Nanobody substitutions against an Actinomycetes acyl carrier protein

A glutamate on a loop between helices stood out in the modelled site on this Actinomycetes acyl carrier protein, ringed by polar and aromatic groups of the starting nanobody. Nothing here was measured: the structures and all effects on binding were predicted.

Target sequence: MSTDMGTDVGTDVLKDIVGMLVDVVGEDFLLDLDVGLDTTFNEDLALESIEFVALAEKLQRRYGERVEFAAFIAGMDLDQIMRMTVGDLVRHVESRLRPAGL

Starting nanobody: QVQLQESGGGLVQAGGSLRLSCAASGNISNIIFMGWYRQAPGKEREFVASISSDGRTNYADSVKGRFTISRDNAKNTVYLQMNSLKPEDTAVYYCAVLLLQEIPGLRARSYWGQGTQVTVSS

Numbering runs sequentially along each chain, not by an antibody scheme. The glutamate, target E27, accepted hydrogen bonds from binder S50 and N58 in CDR2. The binder's CDR3 lay across target L14, V18 and L31 and along the acidic loop holding D32 and D34. Each candidate was made from, and compared with, the parent, meaning the best design up to that point.

1. S53D, in CDR2, was predicted to bind better. The serine had only grazed target K15, whereas the aspartate formed a salt bridge with it, the likely source of the gain. Binder Y37 and L98 also picked up contacts with target L30 and L33, respectively. This candidate became the parent.

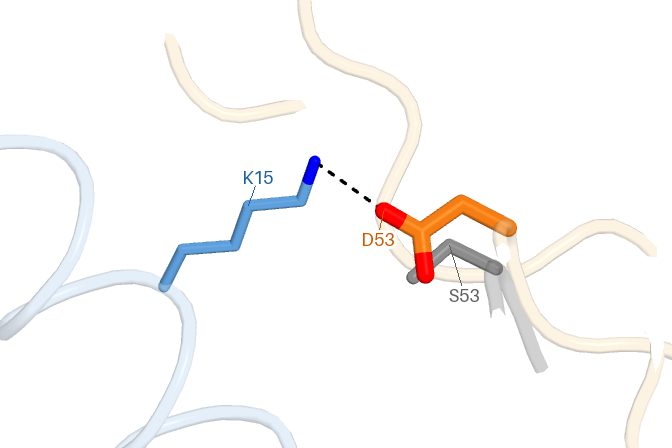
Binder S53D beside target K15, with the old side chain in gray, the new one in orange and target residues in blue. The close-ups each come from a single predicted structure, whose polar contacts are dashed; the text follows the consensus of the predictions, so the two can differ.

2. With I32V in CDR1, computed binding went down. Isoleucine had touched both K15 and V18 on the target helix, but valine, one carbon shorter, reached only K15. Binder L98 also lost target L30 and L33. Reduced hydrophobic contact probably explained the loss, and I32 was kept.

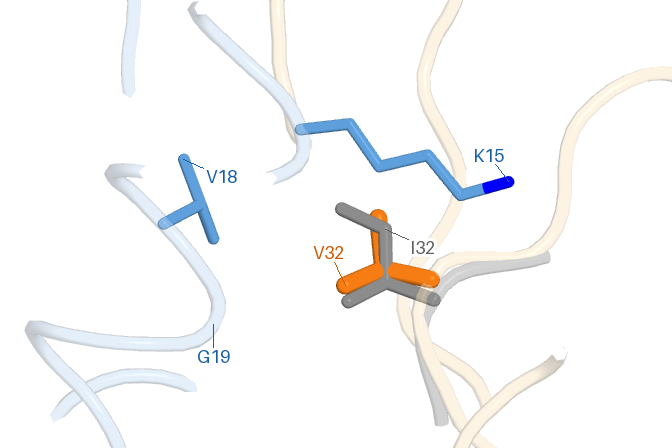
Binder I32V with target K15, V18 and G19.

3. N58Y in CDR2 and R109N in CDR3 together gave a large predicted loss. The tyrosine bonded to target D23 instead of E27, and N109 replaced a salt bridge to target D34 with a hydrogen bond. Binder S50 and R107 also lost hydrogen bonds, to E27 and the D34 backbone. Two polar patches were disturbed at once, so neither substitution could be singled out, and neither was kept.

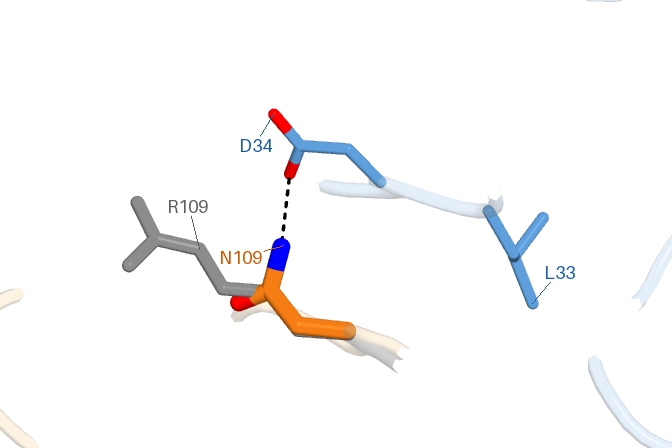
Binder R109N with target L33 and D34.

4. The CDR1 pair I32Y and F33Y was predicted to bind worse and was dropped. Y32 lay against target K15 and G19, leaving V18, while Y33 kept target V22 and added E27. Binder L100 lost target L14. As with valine at position 32, the missing V18 contact was a plausible cause.

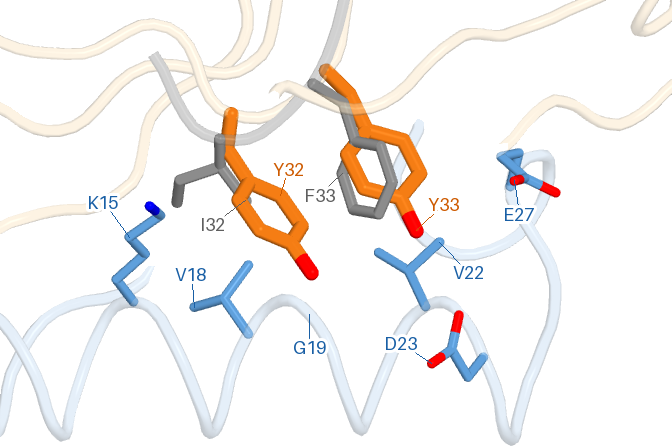
Binder I32Y and F33Y with target K15, V18, G19, V22, D23 and E27.

5. For L100V with E102R, both in CDR3, predicted affinity increased. Valine covered the same target residues as leucine: T11, L14 and K15. The glutamate had merely brushed target T11, while arginine formed a salt bridge with D8. Reversing the charge near an acidic residue may have helped, although the pair was not separated. Both substitutions passed into the new parent.

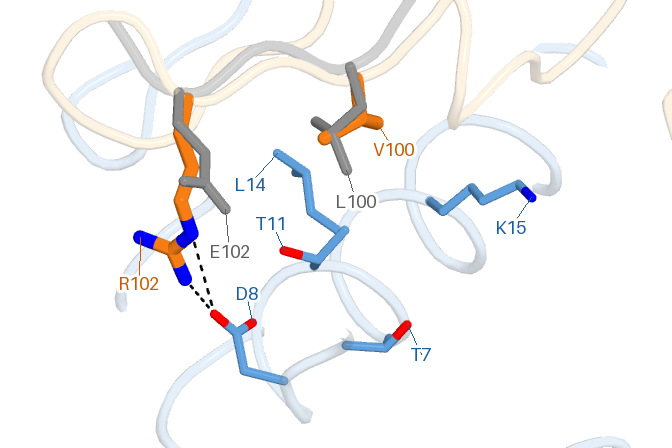
Binder L100V and E102R with target T7, D8, T11, L14 and K15.

6. L106W, in CDR3, was expected to hurt. Leucine had nestled against G10, T11 and L14 of the target helix. Tryptophan made only glancing contacts, and the bridge from binder R102 to target D8 disappeared. The large ring apparently could not settle where leucine had, and the parent stood.

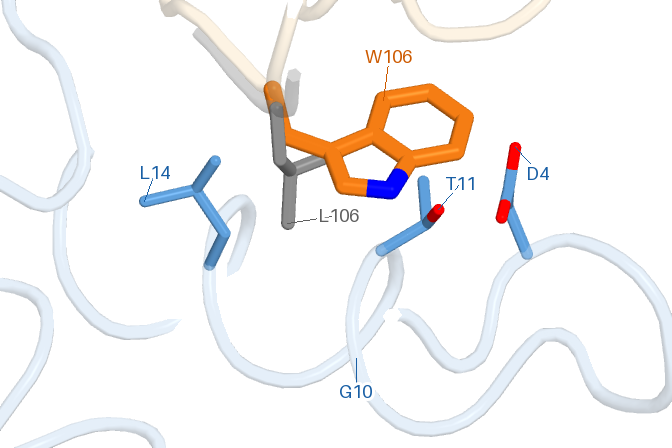
Binder L106W with target D4, G10, T11 and L14.

7. Combining N30D in CDR1 with A108L in CDR3 sent computed binding sharply down. D30 traded contact with target T11 for a salt bridge to K15. L108 kept alanine's contact with target V18 and its backbone hydrogen bond to V35, and added L14. However, binder I32 and L98 lost V18, and V100 lost L14, suggesting that the bulkier leucine crowded out its neighbors. Both substitutions were discarded.

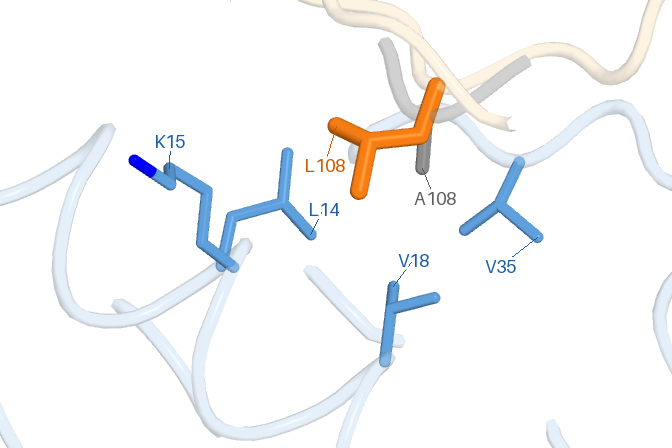
Binder A108L with target L14, K15, V18 and V35.

8. N30W and S110N, in CDR1 and CDR3, were predicted to bind worse than the parent, which was retained. Tryptophan rested on target K15 rather than T11, and binder D53 lost its bridge to that lysine, perhaps through competition for space. N110 kept a backbone hydrogen bond to target L33 but lacked serine's side-chain bonds to the D32 and L33 backbone. The R102 bridge to target D8 also broke.

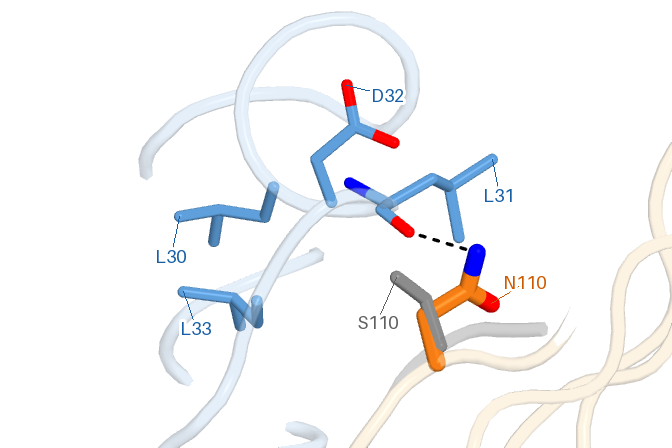
Binder S110N with target L30, L31, D32 and L33.

9. L106F with A108I produced a large predicted loss and was set aside. Leucine and alanine had fitted against target G10, T11, L14 and V18, but their replacements could not be placed reliably. Too much bulk against the helix was a reasonable guess, though there were no dependable contacts to support it.

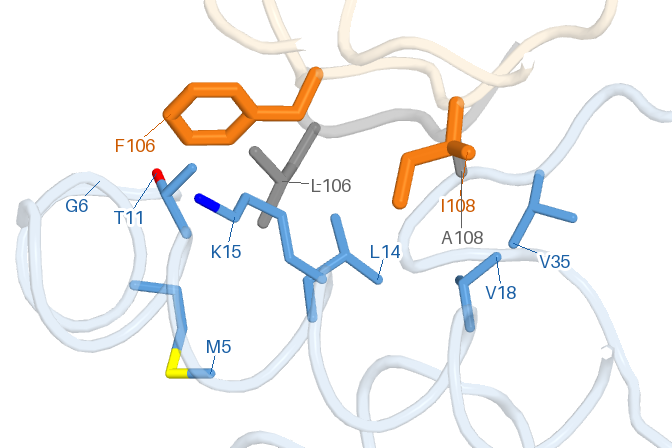
Binder A108I and L106F with target M5, G6, T11, L14, K15, V18 and V35.

10. Predicted affinity decreased with the CDR3 pair R102I and R109Q. Isoleucine lost the salt bridge to target D8 and only skimmed T11. Glutamine stayed against target D34, with a hydrogen bond in place of a salt bridge. Removing two positive charges facing an acidic target may have been the cost, and both arginines were kept.

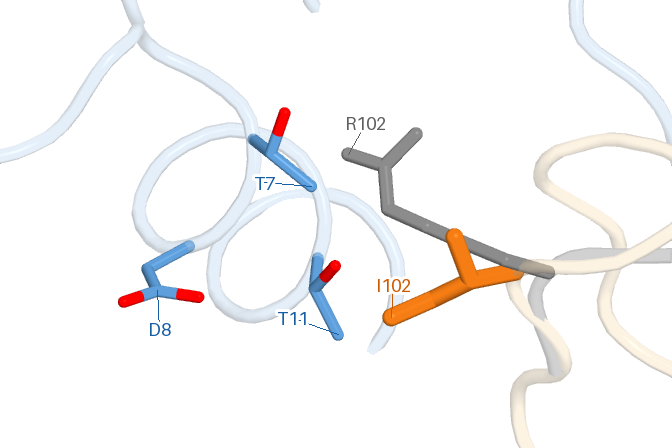
Binder R102I with target T7, D8 and T11.

11. S50D in CDR2 plus R107D in CDR3 was predicted to bind far worse. Serine's hydrogen bond to target E27 gave way to a carboxylate close to that glutamate, and binder Y37 and N58 lost their bonds to it too. D107 gave up arginine's salt bridge to target D34 and its close fit along D34 to G36. Charge repulsion was a likely cause at either position, and the parent was unchanged.

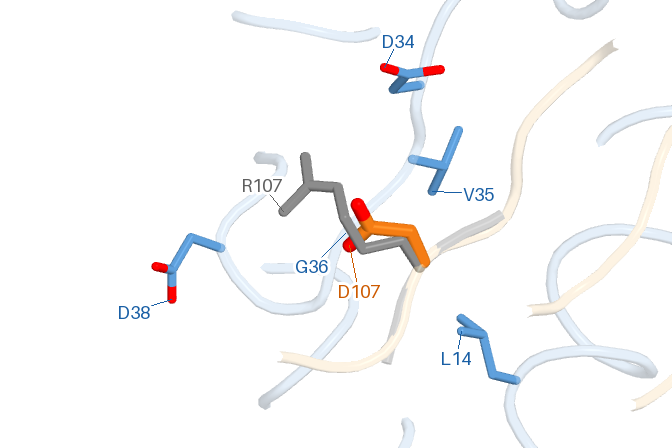
Binder R107D with target L14, D34, V35, G36 and D38.

12. S50V and L106E together were expected to hurt badly. Valine still touched target E27 but had no hydroxyl to bond with it. E106 hydrogen-bonded to target T11, yet lost G10 and put a charge beside hydrophobic L14, which binder V100 no longer reached. Either mismatch could have outweighed the new bonds. Neither substitution was carried forward.

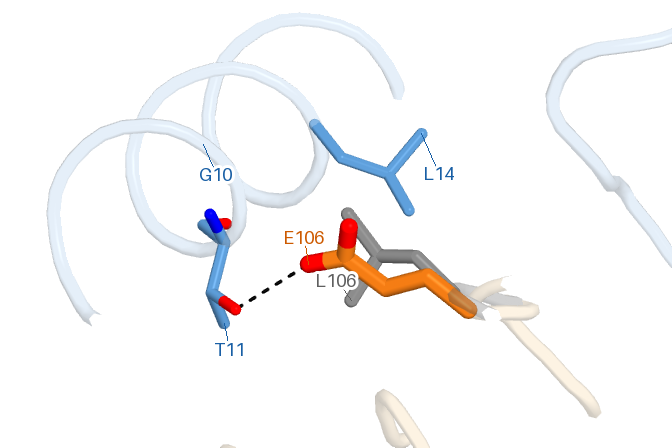
Binder L106E with target G10, T11 and L14.

13. The CDR3 substitutions L98I and V100P lowered computed binding, leaving the parent in place. I98 touched target L30 instead of V18, and proline kept T11 but lost L14 and K15. Binder A108 also shifted from target V18 to L14. Thinner coverage of the helix's hydrophobic face probably lay behind the loss.

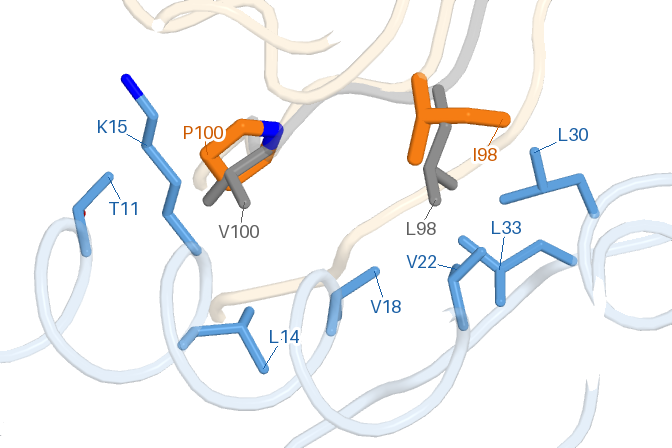
Binder L98I and V100P with target T11, L14, K15, V18, V22, L30 and L33.

14. N58A left predicted affinity about the same. Alanine lost the hydrogen bond to target E27 and hardly reached it, so that bond appeared dispensable. Its absence alone was therefore unlikely to explain the large loss with N58Y and R109N. The parent kept N58.

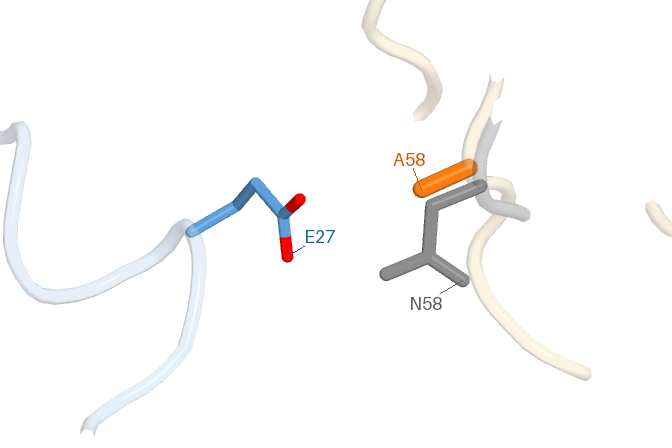
Binder N58A with target E27.

15. R109S made little difference to computed binding and was not adopted. A hydrogen bond to target D34 replaced the salt bridge, and binder S110 gained a bond to the target L31 backbone. Position 109 evidently did not need its charge, which hinted that the earlier losses with R109N and R109Q owed more to the accompanying substitutions.

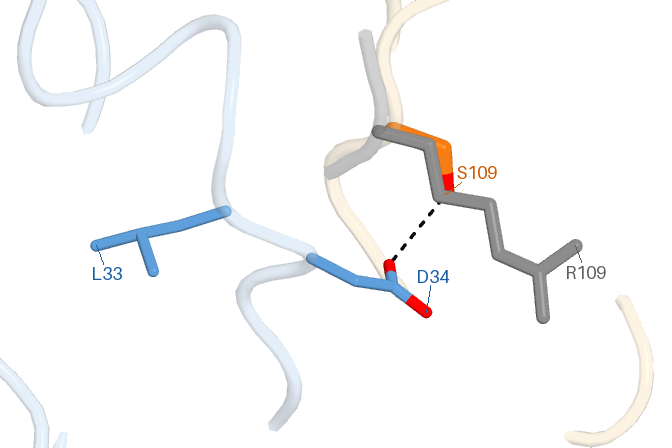
Binder R109S with target L33 and D34.

16. F33M was predicted to bind about as well as the parent, which stayed. Methionine preserved phenylalanine's contact with target V22 and also touched E27. A flexible hydrophobic chain seemed to serve here as well as the ring.

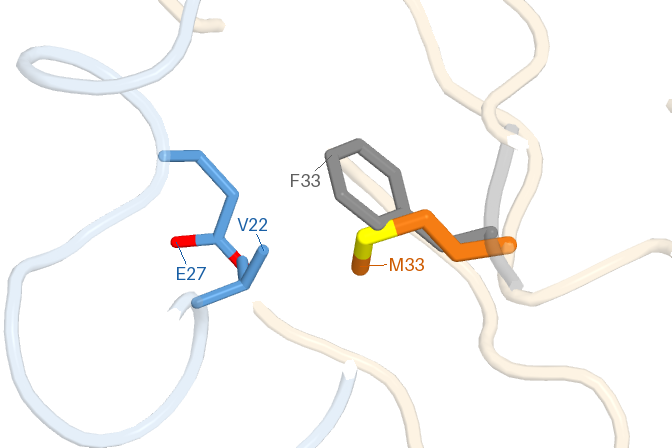
Binder F33M with target V22 and E27.

17. F33W with L106M gave a predicted loss and was not kept. Tryptophan left target V22 for L30, while methionine retained G10, T11 and L14 and added L37. The contacts pointed toward the departure from V22 as the cause, but neither substitution was tried alone.

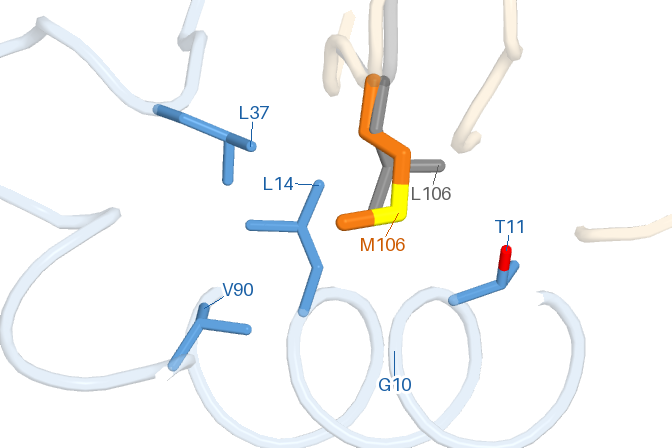
Binder L106M with target G10, T11, L14, L37 and V90.

18. With P104G and S110G in CDR3, computed binding went up, and this candidate became the parent. Neither proline nor glycine at 104 had a lasting target contact, and G110 lost serine's hydrogen bonds to the target D32 and L33 backbone. Binder F33 and A96 gained contact with target L31, although the R102 bridge to D8 was lost. The contacts did not readily explain the gain; a more flexible loop may have settled better.

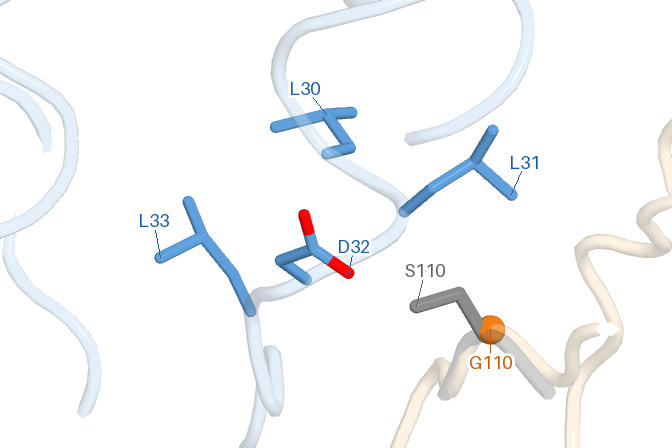
Binder S110G with target L30, L31, D32 and L33.

19. A96I, at the base of CDR3, was predicted to bind worse. Alanine had sat against target L31, but isoleucine held no stable contact, and binder F33 lost both L31 and E27. The branched side chain was probably too large for this spot, so A96 was retained.

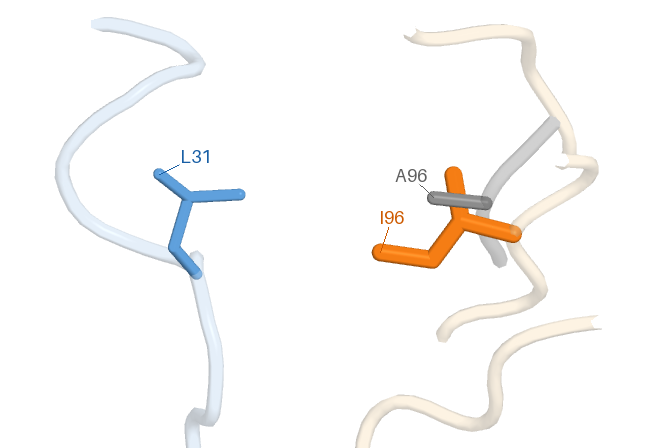
Binder A96I with target L31.

The best design was candidate 18, carrying S53D, L100V, E102R, P104G and S110G. It was predicted to bind far better than the starting nanobody, with a confidently modelled interface.

Final sequence: QVQLQESGGGLVQAGGSLRLSCAASGNISNIIFMGWYRQAPGKEREFVASISDDGRTNYADSVKGRFTISRDNAKNTVYLQMNSLKPEDTAVYYCAVLLVQRIGGLRARGYWGQGTQVTVSS

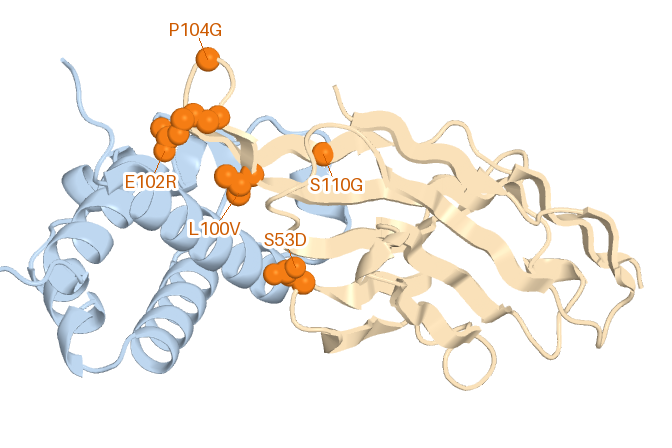
The whole final complex, with the target in pale blue, the binder in pale orange and side chains that differ from the start as orange spheres.

The predictions favored closely fitted hydrophobic side chains against the target's helices: binder I32 on V18, V100 and L106 on L14, L98 near L30, and phenylalanine or methionine at 33 on V22. They favored alanine at 96, against target L31, and at 108, where the binder backbone paired with target V35. Added bulk at 96 and 106 lowered predicted affinity, as did both pairs that enlarged 108. The two glycines in CDR3 were favored together, for reasons that remained unclear.

Around this core, the predictions favored complementary polar groups: aspartate at binder 53 for target K15, a small hydrogen-bond donor at 50 for E27, and arginine at 107 for D34. Arginine at 102 was also favored, though only tested in pairs, and it finally bonded to the target T7 backbone rather than D8. Positions 58 and 109 tolerated small side chains. The features to avoid, by these predictions, were acidic residues facing E27 or D34, a charge against L14, and oversized side chains that displaced their neighbors from the target.